A minibinder against Ribonuclease 3

We start with a 75-residue minibinder that lays a helix across its target, Ribonuclease 3 from Alphaproteobacteria, and pairs one of its strands with a target strand.

Here is the target: MKSVDLKPLAERLAHKFNDQSVLVRALTHASFAGPTKSNERLEFLGDRVLGLVLADFFYGQCPDEDEGKLSLRLHADARQSKLVEVGRELELARFISVQNGMALAENESVIADAVESLIAAHYLDGGFEVARRFILAYWALDTAAPAGTDKDAKSRLQELVMKQGLALPHYRLISKSGPDHAPEMIYEVSVEGYDSIVASASNRKLAEQQAAALMVAQITKKDLTKKEIT

And here is the starting design: MRLEVDDESISPALRPILARRAERLLRRVSGDAPYTLEYFVEREGRLATVIVLARFEGRALVSIYNYPPDVVAAR

Predicted starting complex, target first:
Amino acid sequence: MKSVDLKPLAERLAHKFNDQSVLVRALTHASFAGPTKSNERLEFLGDRVLGLVLADFFYGQCPDEDEGKLSLRLHADARQSKLVEVGRELELARFISVQNGMALAENESVIADAVESLIAAHYLDGGFEVARRFILAYWALDTAAPAGTDKDAKSRLQELVMKQGLALPHYRLISKSGPDHAPEMIYEVSVEGYDSIVASASNRKLAEQQAAALMVAQITKKDLTKKEIT
Amino acid sequence: MRLEVDDESISPALRPILARRAERLLRRVSGDAPYTLEYFVEREGRLATVIVLARFEGRALVSIYNYPPDVVAAR
């Protein structure tokens, strides 16, 4: 078996493996080692561990949602496209052992299976809580910031700049990437006399609110990015 | 080049993940400009809010994540 340096991958994982052989097996495609010594059985286990972690998370965090809504959330975060996103963030293709080339390792189905197998490897080596922490860290489940008050951050910023006689805040899209159902939006807010603030979020409204909130903190505290001299 | 403010309240498993995400976003905004990272944690209710603040060229990039508190805690 050709050895691949796993150190770069280990730095991305939530868990320091006690048994390296289970990690190696999770990264071994059936084309390389046959079905009983490859990741196929780990994939089977990992799929179920992922489902349990997601179900438990949504059940606890969405107590007012009915079963139909919970099921939609679980399916969105357990589907192949999500597994591929995580696999690409981990750069798994370079660590997957496949017969005769990197082209197979770049296959989305192969990457997704390796992610599920990696979940199973965490579970077997460190237990349920280790696997759960790995999943929750990488899945970045819907995390819209709470509004918190009667006014949202954009309204607070507008009121503040008007009070100081400044022009209204200006918001600008910097970048949009990722799939349409789970985009990554980067927005900038600019206020005269202050260095701009950039924020990333899953949608425009949230990104603008996050940028506005930090700008309010900057203006009211004068301890952030404001320059003293030019 | 990265300059990082160490925050021991964020688990060693989670912090590198957040740093890599911030670095990826910074490349889209400022390329290879020098930056620092700061982490703030607010524990309120069922989830802990982690604020990742990247400072670069006098500006700031913010990313906000919500995790169960035990995911954020050192382990």

Binder A60 and V62 make that pairing, through backbone hydrogen bonds to target V198 and S200. The binder's first helix runs from target A14, A137 and Y138 across to E184 and I186, while binder Y67, P68 and V71 gather around target L136. All structures here are modeled, and the effects on binding are estimates that no experiment has tested.

Our first mutant is A13V+R20K+L25F, all in that helix. A13 touches target A14, R20 hydrogen-bonds to target Y138, and L25 rests on target E184, I186 and S200. On this prediction, the trio would make binding weaker. The binder shifts, K20 trades target Y138 for E89 and E91, and F25 lies on target I186 and V198. The ring may fit poorly, though any of the three could be responsible.

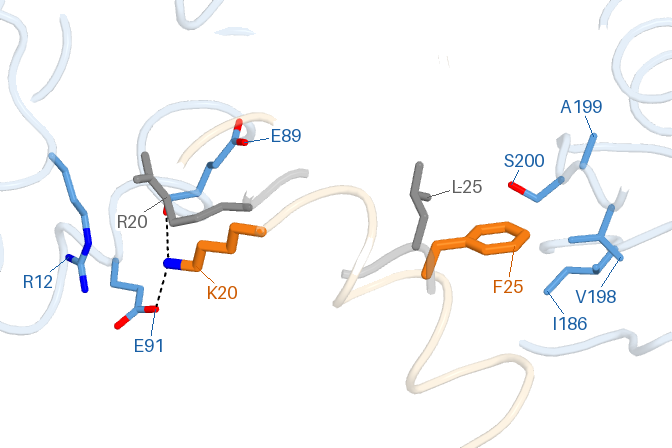
R20K and L25F, old side chains gray and new ones orange, with target residues including R12, E91 and I186 in blue. In every panel, a dashed line is a polar contact in that particular model; the description keeps to bonds found in a majority of the models.

Next comes F40L+S63K+I64R, on the binder's strands. F40 has no lasting contact, S63 grazes target S200, and I64 leans on target Q210. With these mutations, the binder is predicted to bind more readily, and this becomes the best design so far. K63 forms a salt bridge with target E184, R64 stays on target Q210, and L40 brushes target I229. The charge pair may help, but it is not tested alone.

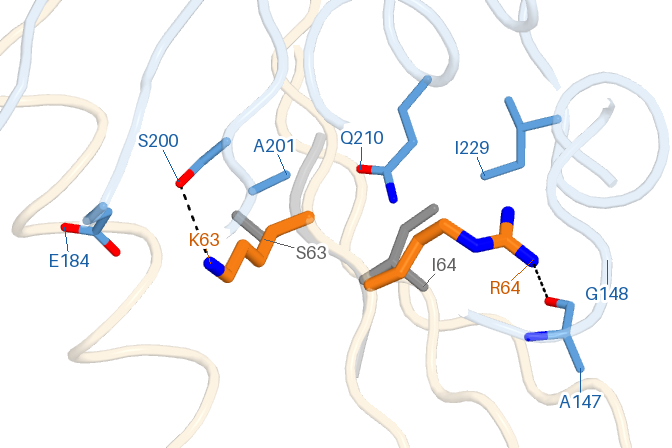
I64R and S63K with target E184, S200 and Q210.

On that background we try R2E+V62I. R2, in a loop, has no regular partner, while V62 sits against target A199 and L214. Following these mutations, the modeled complex is about equally stable, so neither is kept. E2 stays free and I62 preserves the backbone pairing, plausibly because isoleucine, like valine, suits a strand.

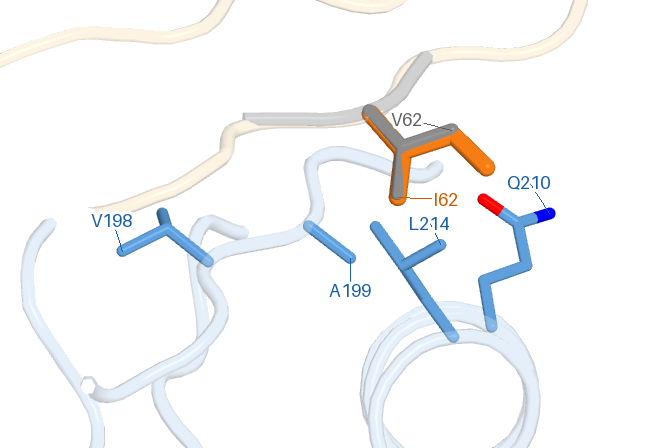
V62I beside target V198, A199, Q210 and L214.

Now take R20M+L61P. R20 lies against target R12 and bonds to target Y138, and L61, in the pairing strand, touches target V198. The change is predicted to hurt binding severely. No reliable bound arrangement emerges. Proline lacks a backbone NH and may distort the strand, although losing R20 could also matter.

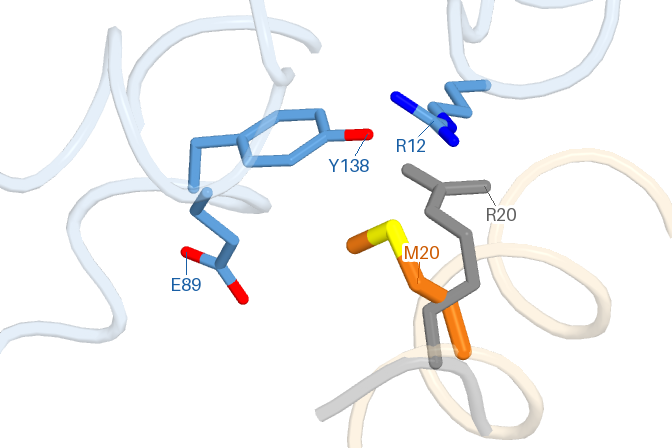
R20M with target R12, E89 and Y138.

V62I+R75Q revisits the valine over target A199 and L214 and changes the binder's terminal arginine, which currently has no stable contact. When this pair is applied, the expected hold on the target is much the same, and we leave it behind. I62 reaches target Q210 and Q75 meets target R133, apparently to little effect.

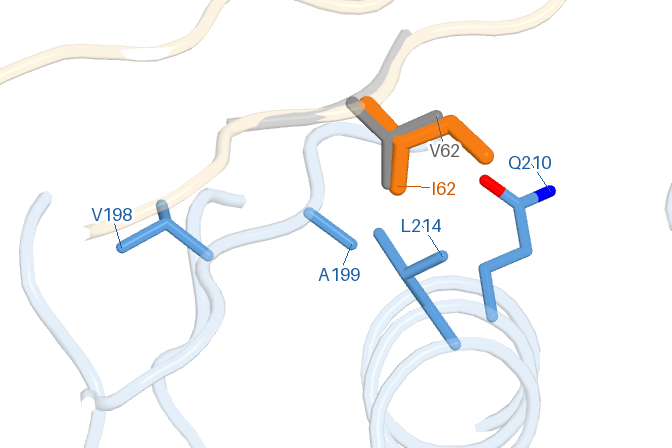
V62I among target V198, A199, Q210 and L214.

E23A+K63A trims an unengaged helix glutamate and the lysine that bridges to target E184. On this prediction, binding would be little different, and the best design so far stands. The bridge is gone, and A63 only skims target S200 and Q210. That charge pair therefore looks dispensable, unless new contacts, such as binder L40 on target L224, compensate.

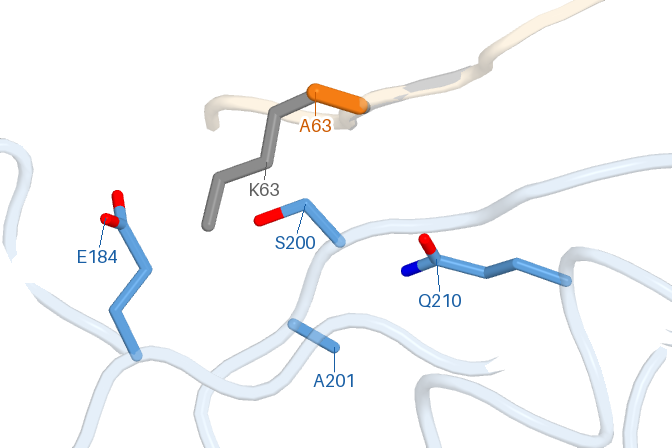
K63A with target E184, S200 and Q210.

In E44K+L61K, lysines replace a loop glutamate with no steady partner and the leucine on target V198. The binder is now expected to bind far less readily. It finds no dependable placement. Position 61 probably needs a nonpolar side chain against that valine, though the charge reversal at 44 may contribute.

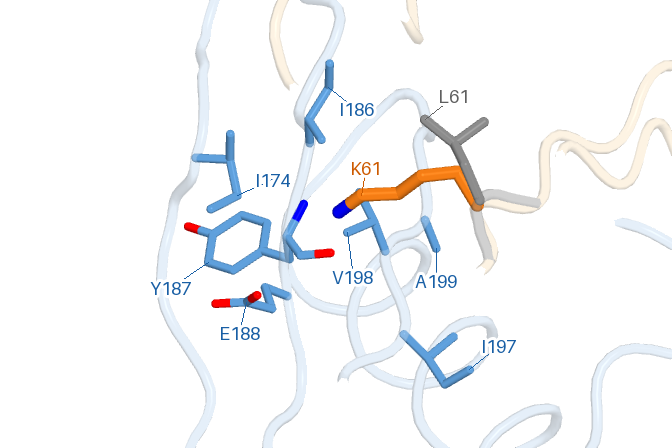
L61K laid onto the earlier design's pose, near target I186, E188 and V198.

L25A+V71G shortens a side chain in each binder helix, one covering target E184, I186 and S200, the other touching target L136. Following these mutations, the computed complex is less stable. A25 hardly reaches the target and G71 loses its contact, so reduced nonpolar packing is a likely cause. Glycine may also loosen its helix.

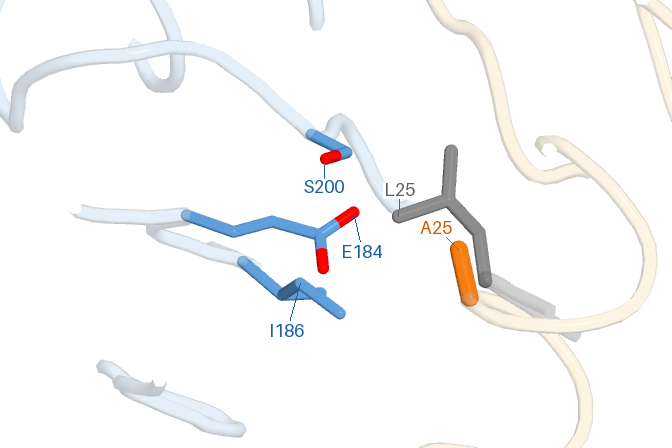
L25A opposite target E184, I186 and S200.

Consider V29Q+E42I+R59E. V29, in the first helix, meets target I186 and V198. On the strands, E42 is unengaged, while R59 bridges to target E188 and bonds to target S196. This change hurts predicted binding. The binder moves, and none of the new residues holds a contact. Plausibly, glutamine suits the nonpolar patch poorly and E59 is repelled by target E188.

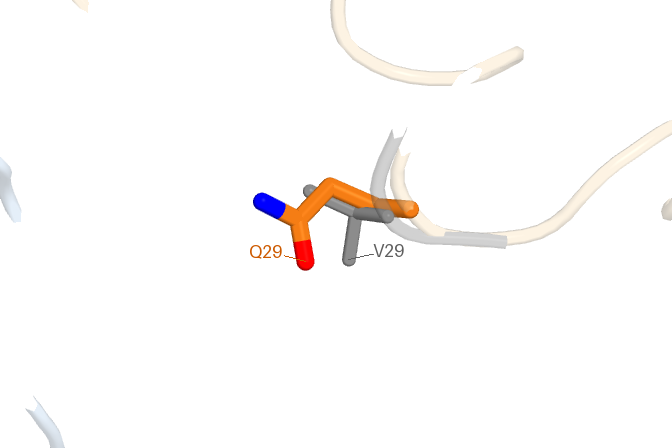
V29Q, with the old binder laid onto the new pose and no target residue near enough to draw.

E42R+A60D changes that same free glutamate and the alanine whose backbone pairs with target V198. When it is applied, contact with the target should persist at about the same predicted strength, and it is not adopted. R42 grazes target K227, and D60 touches target L214 while keeping the pairing. Position 60 seems to work mainly through its backbone.

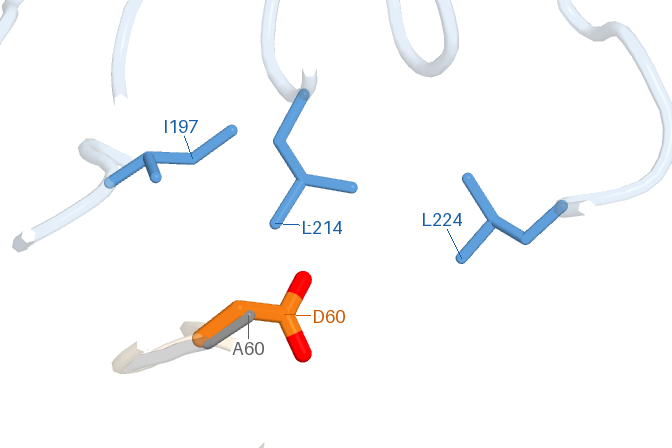
A60D with target I197, L214 and L224.

We turn to L25Y+E42D+Y65W. L25 sits on target E184, I186 and S200, E42 is free, and strand residue Y65 brushes target A140. On this prediction, binding would be much weaker. W65 settles on target A140, but Y25 retains only target I186, and binder V62 loses its backbone bond to target S200. The larger rings may pry the paired strands apart.

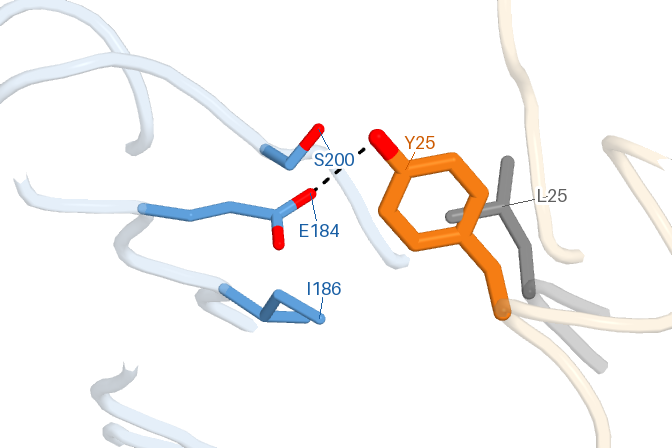
L25Y facing target E184, I186 and S200.

Then there is R46M+V62H+A74E. Loop residue R46 bonds to the backbone of target Q61, V62 pairs with target V198 and S200, and A74 touches target R133. In the model, this mutant binds less readily. M46 only grazes target Q61, H62 loses the bond to target S200, and E74 disengages. Any of these losses could explain the result.

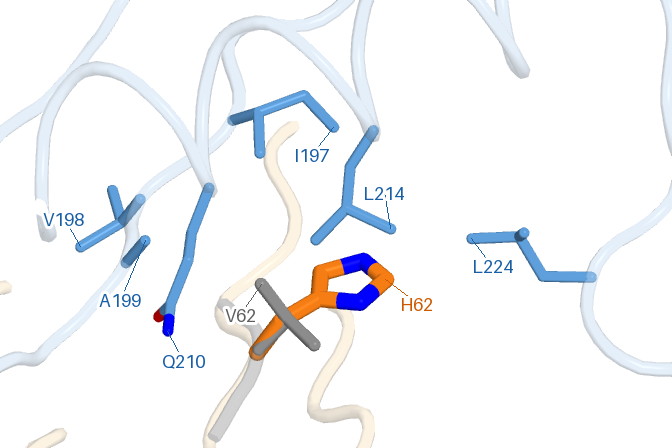
V62H with target V198, A199 and L214.

L14I+Y67E alters a helix leucine on target A137 and a strand tyrosine on target L136 and A137. Following these mutations, the complex is predicted to be far less stable. There is no trustworthy structure to inspect, but putting a charge against that nonpolar surface is a reasonable suspect, without excluding L14I.

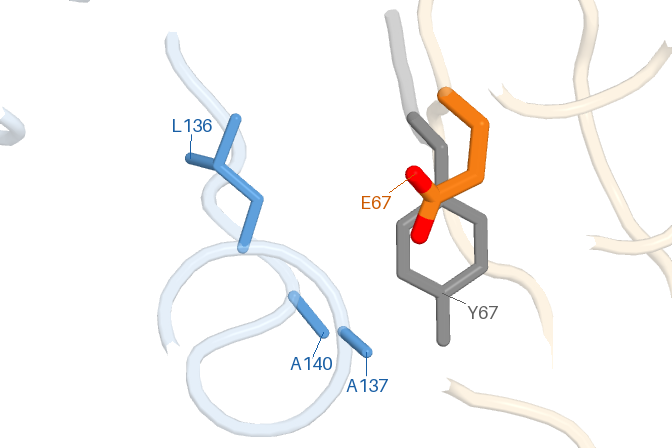
Y67E laid onto the earlier design's pose, beside target L136, A137 and A140.

L40H+L61M replaces two strand leucines, one just reaching target I229, the other resting on target V198. The change is roughly neutral for predicted binding and is not kept. H40 loses touch, while M61 stays on target V198, consistent with a preference for nonpolar residues there.

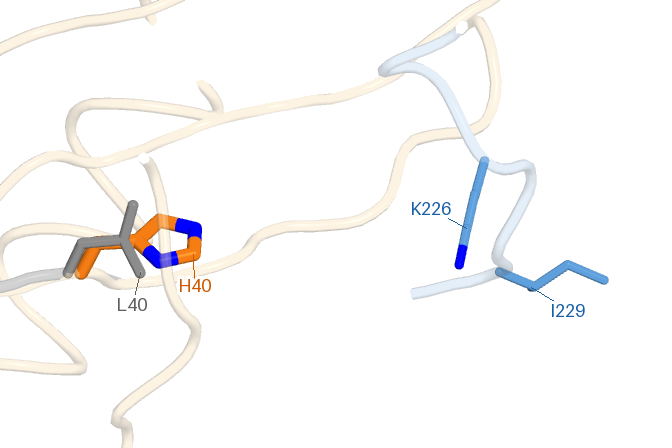
L40H with target K226 and I229.

Now consider A13L+V62I. A13 touches target A14, and V62 lies over target A199 and L214. When these are applied, predicted binding strengthens, and both are carried forward. L13 spans target A14 and A137, binder I17 also gains target A137, and I62 keeps the valine's contacts. Since earlier mutants containing V62I were neutral, fuller packing by leucine is the likelier reason, though A13L is never tried alone.

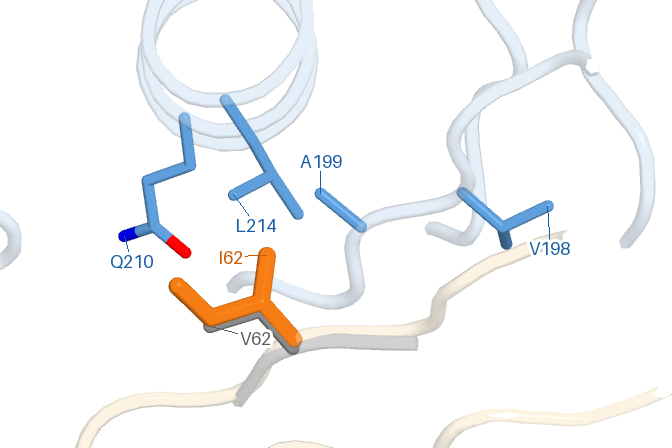
V62I against target V198, A199, Q210 and L214.

The best design overall carries A13L+F40L+V62I+S63K+I64R, and is predicted to bind far better than the start, with a confidently modeled interface.

Its sequence is: MRLEVDDESISPLLRPILARRAERLLRRVSGDAPYTLEYLVEREGRLATVIVLARFEGRALIKRYNYPPDVVAAR

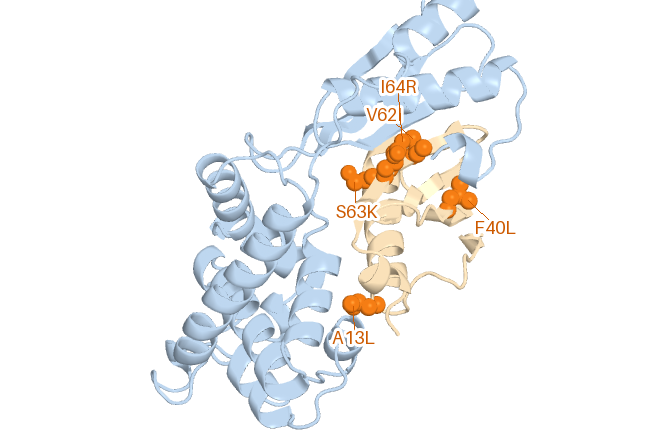
The whole final complex, target pale blue and binder pale orange, with side chains that differ from the start as orange spheres.

So what does this target want? The predictions favor an intact binder strand at 60 to 62, paired with target V198 and S200, with leucine or methionine at 61 and valine or isoleucine at 62. They favor aliphatic side chains at binder 13, 14 and 17 around target A137, leucine at 25 and valine at 29 over target I186, and binder Y67 and V71 on target L136. Around these patches, they favor keeping binder R59 opposite target E188, R46 by target Q61 and R64 on target Q210, while the salt bridge from binder 63 appears optional.

Because the mutations came in groups, the warnings are inferences. The predictions argue against proline or lysine at binder 61, histidine at 62, aromatic rings or alanine at 25, glutamine at 29, glycine at 71, and negative charge at 59 or 67.